# Tuning a minibinder against the ATP synthase epsilon chain

The target is the ATP synthase epsilon chain from a Chthoniobacterales bacterium.

Target sequence: MAAKIHFEIVSPAGVSRSGEVDMVVLPTTTGEIGVLPHHEPVMTMLEPGEMAVTHDGKTTYAALGEGFAQITPGRISILTDMVAGEGEIDEDAVAKAVERAQTALANAANLSDEEASALEAGLKRNLAMLGVKRRRRSA

Starting binder: SLSLEELEEELKFYIREIKKTKGSKRVIAFRDFILVANAFIRKSKRKGKSYGKAYKLFEEVAEILKS

Backbone model:
């Protein structure tokens, strides 16, 4: 039997996802990391982006927010401020939020550094959600 | 800039905020915790220090959020 990874995603709303899978690709602050069952131990910070999960030959995607991943052989523990699968994403609402954030950032002279940083983080989360939603359509 | 000890104290503060808050306030506290954790890990690496304390604090946050 092929080895599996037990993964768990925890957010401020509680346990959001858990299961046994073959492979996970995570968006880290230093790039994407592909995790297989025998991956060496690592701890890394996550940036907003798309997580890819492969199980029995099928790959599904979820949007992740900022967070942290702890990887050990056969296990991934993820803490994140947001996780959203394709069915949890309202594409029209997210697209409008992206447009609002881009417009606000284009007028950066009216923003403090803190306001701009918050808008950029939110923009990245929403772009991750759009990517998840639109990836399935373009397939 | 904050020392490693000061950053650790901030991590513990935000863990308490996460524990006692819910909803949008908890999300804000969680994001602040992540921001400080990133700074703590980066400074630990620059100083050649272990950041194993951060691992324990992440596990503590995970337990709080699961409860």
């Amino acid at each position: 039997m092929a080895a599996k990874i037990h993964f768990e995603i925890v957010s401020p709303a509680g346990v959001s996802r858990s299961g046994e899978v073959d492979m996970v690709v995570l968006p880290t602050t230093t790039g994407e990391i592909g995790v297989l069952p025998h991956h060496e131990p690592v701890m890394t910070m996550l940036e907003p982006g798309e997580m890819a999960v492969t199980h029995d030959g099928k790959t599904t995607y979820a949007a992740l927010g900022e967070g942290f991943a702890q990887i050990t052989p056969g296990r991934i523990s993820i803490l994140t401020d947001m996780v959203a699968g394709e069915g949890e994403i309202d594409e029209d609402a997210v697209a409008k939020a992206v447009e609002r954030a881009q417009t606000a950032l284009a007028n950066a002279a009216n923003l403090s550094d803190e306001e701009a940083s918050a808008l950029e983080a939110g923009l990245k989360r929403n772009l991750a959600m759009l990517g998840v939603k639109r990836r399935r359509r373009s397939a | 800039s904050l020392s490693l000890e000061e950053l650790e104290e901030e991590l513990k503060f935000y863990i308490r905020e996460i524990k006692k808050t819910k909803g949008s306030k908890r999300v804000i506290a969680f994001r602040d915790f992540i921001l400080v954790a990133n700074a703590f890990i980066r400074k630990s690496k620059r100083k050649g220090k272990s950041y194993g304390k951060a691992y324990k604090l992440f596990e503590e946050v995970a337990e709080i959020l699961k409860s």

All structures and binding effects here are computed predictions rather than experimental measurements.

Round 1. With tyrosine in place of Arg26 and lysine in place of Phe30, both in its second helix, the binder is predicted to bind far less strongly. Both original residues touch the target's Pro12, and Phe30 also covers target Leu79, Thr80 and Asp81. The variant has no reliable bound arrangement. A charge on that largely nonpolar patch may be costly, but either swap could be responsible. The starting design remains the parent sequence.

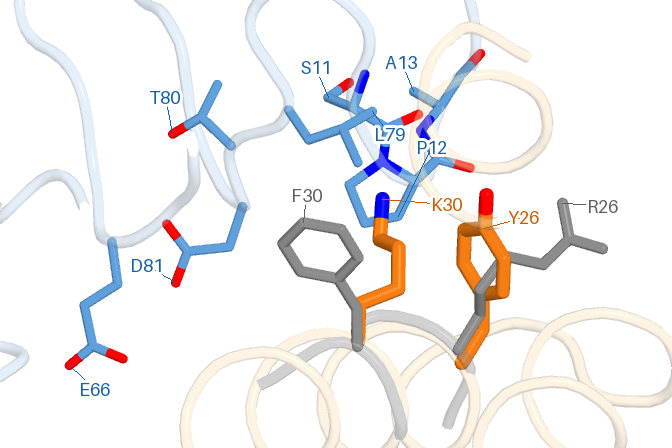
Lysine for Phe30 and tyrosine for Arg26, overlaid on the earlier pose near target Pro12, Leu79 and Asp81, with old side chains gray, new ones orange and target residues blue. These views use one predicted model apiece and draw its polar contacts as dashes; the text follows the consensus of the predictions, so the two can differ.

Round 2. With leucine in place of Phe30 and lysine in place of Asn38, the predicted grip is tighter than before. Leu30 keeps the old ring's contacts except target Thr80. Further along helix 2, Asn38 touches only target Met45, whereas lysine also reaches Phe68, hydrogen bonds to the Leu46 backbone and forms a salt bridge with Glu66. That charge pairing looks helpful, though the swaps share the credit. Both enter the parent sequence.

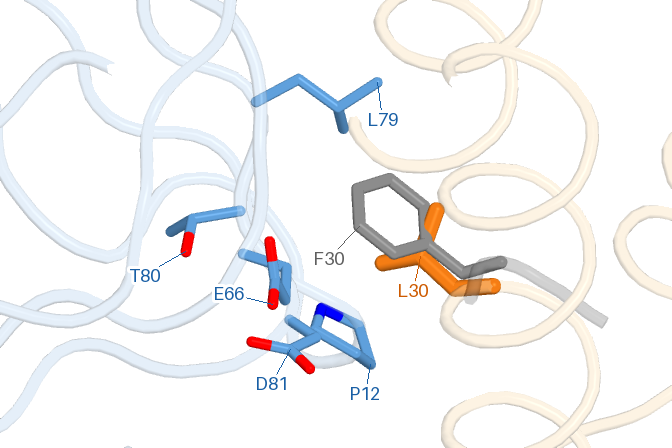
Leucine in place of Phe30, beside target Pro12, Leu79 and Asp81.

Round 3. As for asparagine in place of Leu65, in helix 3, the model has it binding far more loosely. Leucine rests against the target's Val10 and Pro12, while asparagine reaches only Val10. A polar amide is probably a poor cover for these greasy side chains. Leu65 stays.

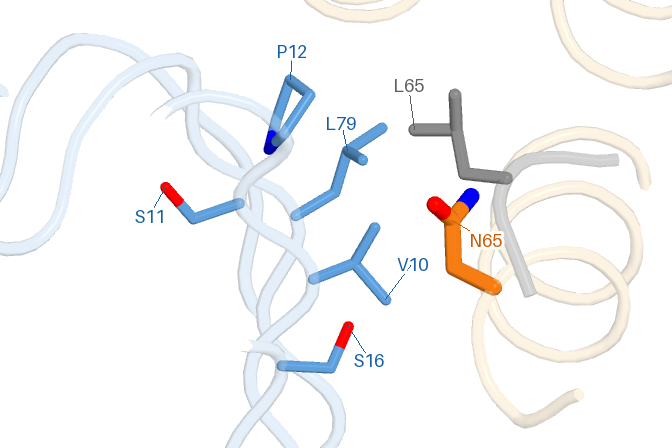
Asparagine in place of Leu65, near target Val10 and Pro12.

Round 4. Putting tyrosine in place of Arg26 and leucine in place of Ala62 greatly weakens predicted binding. Tyr26 presses on target Pro12, and Leu62, in helix 3, on target Val10 and Leu79, all of which the old side chains only graze. Meanwhile the binder's Leu65 loses Pro12. The added bulk may disturb the fit, but the contacts do not single out a cause. Neither swap is kept.

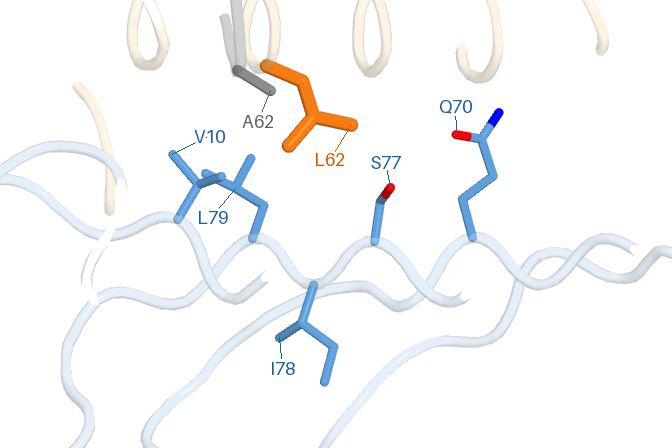
Leucine in place of Ala62, near target Val10, Ser77 and Leu79.

Round 5. Against this target, tyrosine in place of Val27 makes for a worse predicted binder. Either side chain touches target Pro12 from helix 2. One turn away, however, the binder's Arg31 loses its salt bridge to target Asp81 and its contact with target Arg125. The swap seems to unsettle this neighbor, and valine stays.

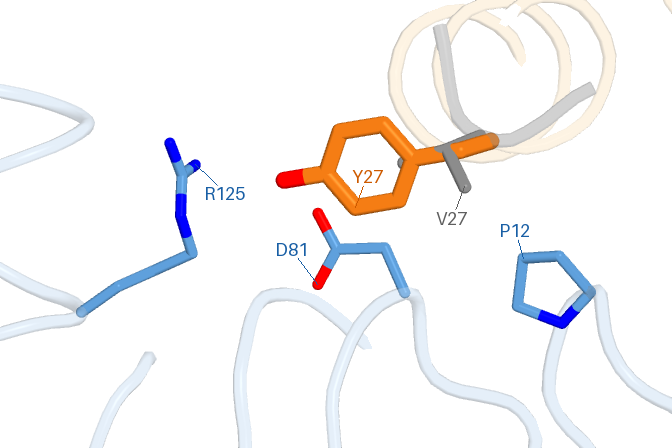
Tyrosine in place of Val27, with target Pro12, Asp81 and Arg125.

Round 6. If the binder takes lysine in place of Arg31 and phenylalanine in place of Leu65, it is expected to bind much less strongly. Lys31 keeps the salt bridge to target Asp81 but no longer lies against target Arg125. Phe65 retains target Val10 and Pro12 and adds Ser11. The ring may fit awkwardly despite that extra contact, though this round cannot separate the swaps. Both are dropped.

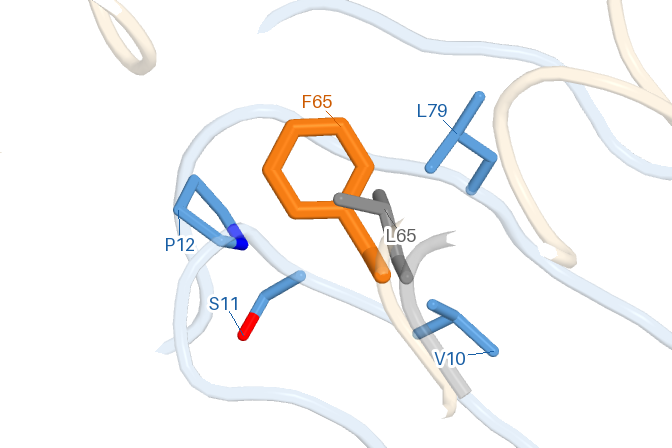
Phenylalanine in place of Leu65, beside target Val10, Ser11 and Pro12.

Round 7. With tyrosine in place of Lys38 and glutamine in place of Ala62, the modelled grip is looser than before. Tyr38 touches target Met45 and Glu66 and hydrogen bonds to the backbone of Leu46 and Gly67, but it gives up Phe68 and the salt bridge. Gln62 settles against target Leu79. The lost charge is a plausible cause, and the parent sequence is unchanged.

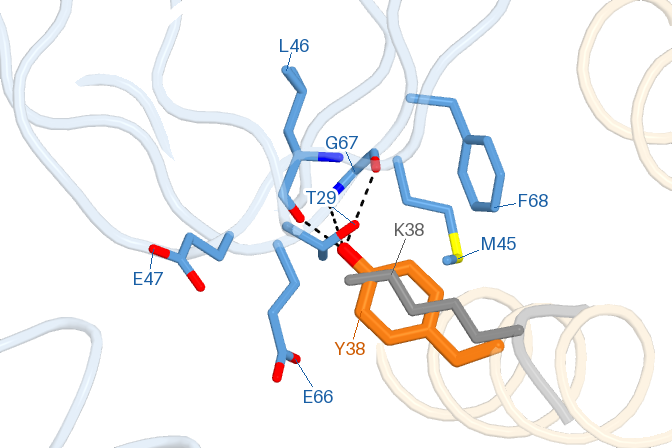
Tyrosine in place of Lys38, among target Met45, Leu46, Glu66, Gly67 and Phe68.

Round 8. Lysine in place of Arg31, on its own, is predicted to bind more loosely. The salt bridge to target Asp81 survives, but the packing against target Arg125 goes. Arginine's flat guanidinium group can lie against another arginine despite their like charges, which may be its advantage here. The drop is smaller than in round 6, suggesting that Phe65 carries its own cost. Arg31 stays.

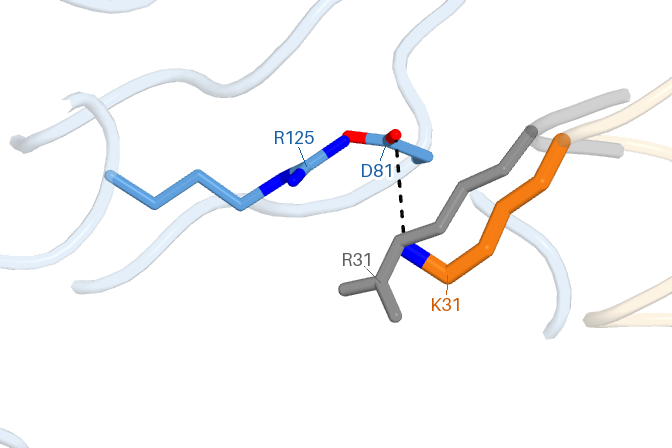
Lysine in place of Arg31, near target Asp81 and Arg125.

Round 9. Arginine in place of Lys38 leaves predicted binding about as it is. Arg38 keeps only target Met45, losing Phe68, the Leu46 hydrogen bond and the Glu66 salt bridge. The contacts do not explain so little change, although a positive charge in this area may matter more than its exact partners. The parent sequence keeps lysine.

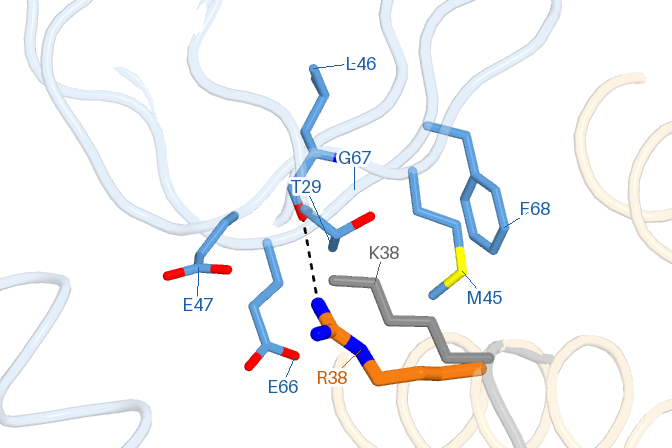
Arginine in place of Lys38, near target Met45, Glu66 and Phe68.

Round 10. Lysine in place of Ala62 makes for a better binder in the model. Alanine scarcely reaches the target's Val10 and Leu79, while lysine lies against both and hydrogen bonds to Ser77. The binder's Glu59 loses a hydrogen bond to target Gln70, but its Arg42 gains target Met45. A slender carbon chain with a polar tip seems to suit this spot, offering a combination of contacts that neither leucine nor glutamine makes. Lys62 joins the parent sequence.

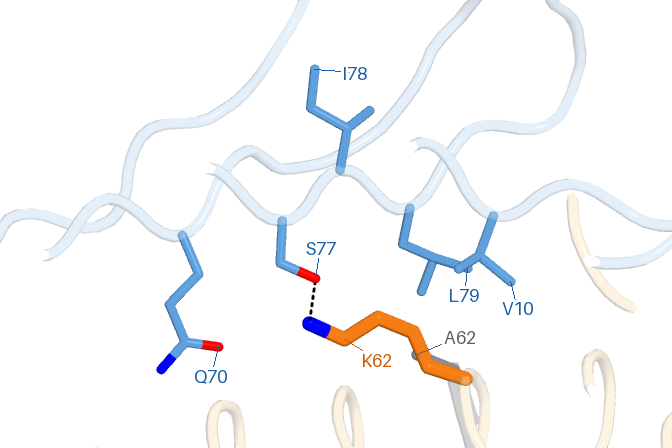
Lysine in place of Ala62, with target Val10, Ser77 and Leu79.

Round 11. Given isoleucine in place of Leu30, the binder is expected to hold on less strongly. Leucine spans target Pro12, Leu79 and Asp81, but isoleucine touches only Pro12. The two are equally large and similarly greasy, so shape is the likely issue, with isoleucine branching closer to the backbone. Leu30 stays.

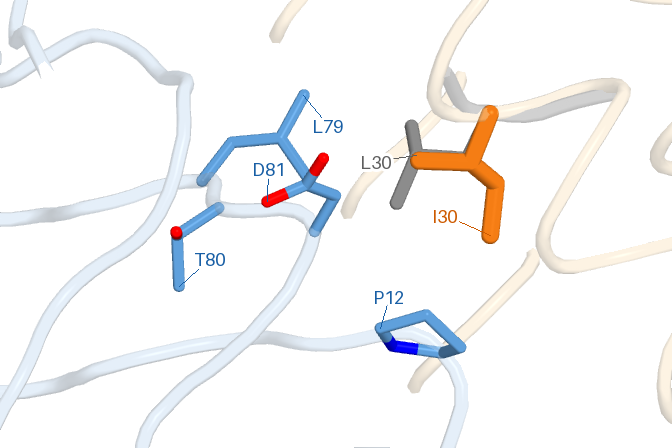
Isoleucine in place of Leu30, near target Pro12, Leu79 and Asp81.

Round 12. With tyrosine in place of Lys38 as the only swap, the computed grip is looser than before. Tyrosine keeps target Met45, Phe68 and the Leu46 backbone bond, and adds a bond to the Gly67 backbone, but it cannot form the Glu66 salt bridge. Together with round 9, this points to a preference for positive charge. Lys38 stays.

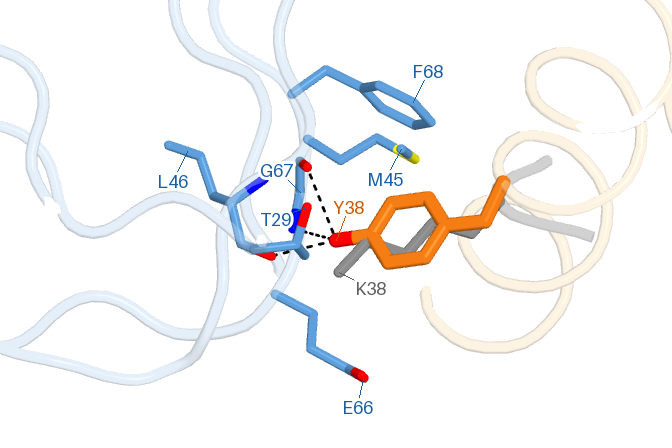
Tyrosine in place of Lys38, beside target Met45, Leu46, Gly67 and Phe68.

Round 13. Lysine in place of Arg31, now alongside Lys62, is predicted to bind more loosely. As in round 8, it pairs with target Asp81 but loses the packing on target Arg125. Charge alone seems insufficient here, and arginine remains.

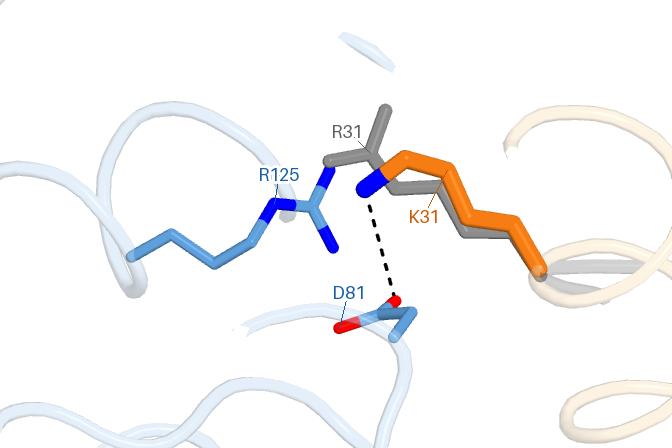
Lysine in place of Arg31, with target Asp81 and Arg125.

Round 14. Putting leucine in place of Arg26 and alanine in place of Val27 weakens modelled binding. Both new residues touch target Pro12, Leu26 more fully than arginine does. Yet the binder's Arg31 loses its Asp81 salt bridge and Arg125 contact on the target, as in round 5. Position 27 may help seat that arginine, though Leu26 could also be involved. Neither swap is kept.

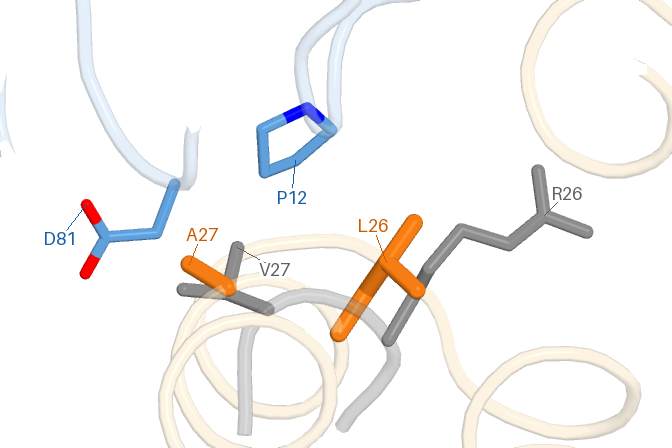
Alanine in place of Val27 and leucine in place of Arg26, near target Pro12 and Asp81.

Round 15. Proline in place of both Ala37 and Glu59 makes for a far worse predicted binder. Pro37 still touches target Phe68, while Pro59 loses glutamate's faint contact with target Gln70. The binder's Lys38 also lets go of target Phe68 and the Leu46 backbone. Proline cannot donate a backbone hydrogen bond, so these swaps probably distort helices 2 and 3. Both are dropped.

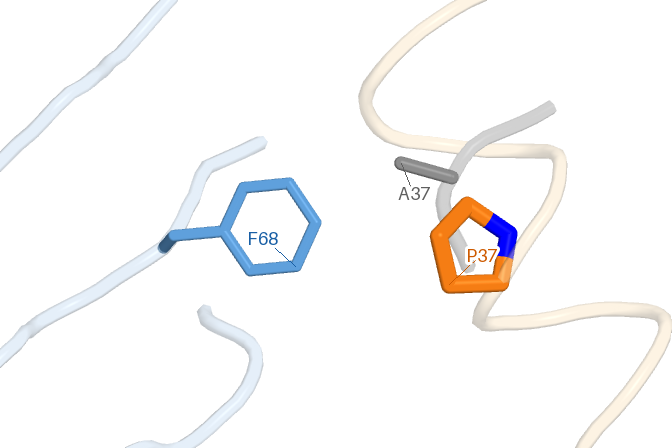
Proline in place of Ala37, beside target Phe68.

Round 16. With leucine in place of Val27 and isoleucine in place of Phe58, the binder is predicted to bind more strongly. Leu27 keeps target Pro12 and extends to Asp81, leaving the binder's Arg31 contacts intact. Ile58, in helix 3, holds target Phe68 but gives up Met43. Leucine's reach may help, although the swaps are not tested apart. Both enter the parent sequence.

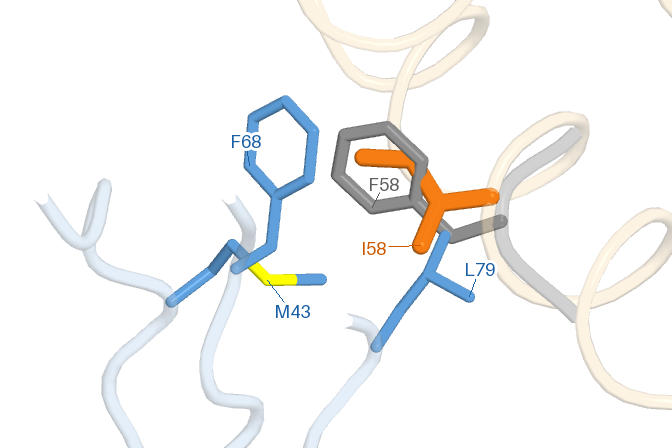
Isoleucine in place of Phe58, near target Met43, Phe68 and Leu79.

That variant is the best overall, carrying Leu27, Leu30, Lys38, Ile58 and Lys62. It is predicted to bind far better than the starting design, with a confidently modelled interface.

Final binder: SLSLEELEEELKFYIREIKKTKGSKRLIALRDFILVAKAFIRKSKRKGKSYGKAYKLIEEVKEILKS

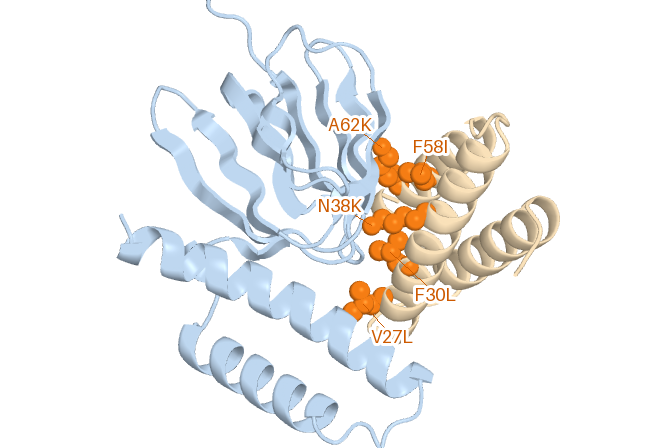
The whole final complex, with the target pale blue, the binder pale orange and side chains that differ from the start as orange spheres.

The predictions favor two unbroken helices laying aliphatic side chains across the target's strands and loops. Leucines at binder positions 27, 30 and 65 surround target Pro12. Binder Ile34, Ala37, Ile41 and Ile58 gather around target Phe68, while binder Val61 meets target Leu79 and binder Tyr55 meets target Met43, though most of these are not varied.

Around that core, the predictions favor long, positive side chains on the binder: arginine specifically at 31, facing target Asp81 and Arg125; lysine or arginine at 38, near target Glu66; and lysine at 62, reaching target Ser77. Binder Lys66, also untested, pairs with target Glu8.

They disfavor tyrosine at 27 or 38, isoleucine at 30, lysine at 31, asparagine and probably phenylalanine at 65, and prolines within the helices. Every variant replacing Arg26 also fares worse, though always with a second swap. In these models, shape and charge are better guides than added contact alone.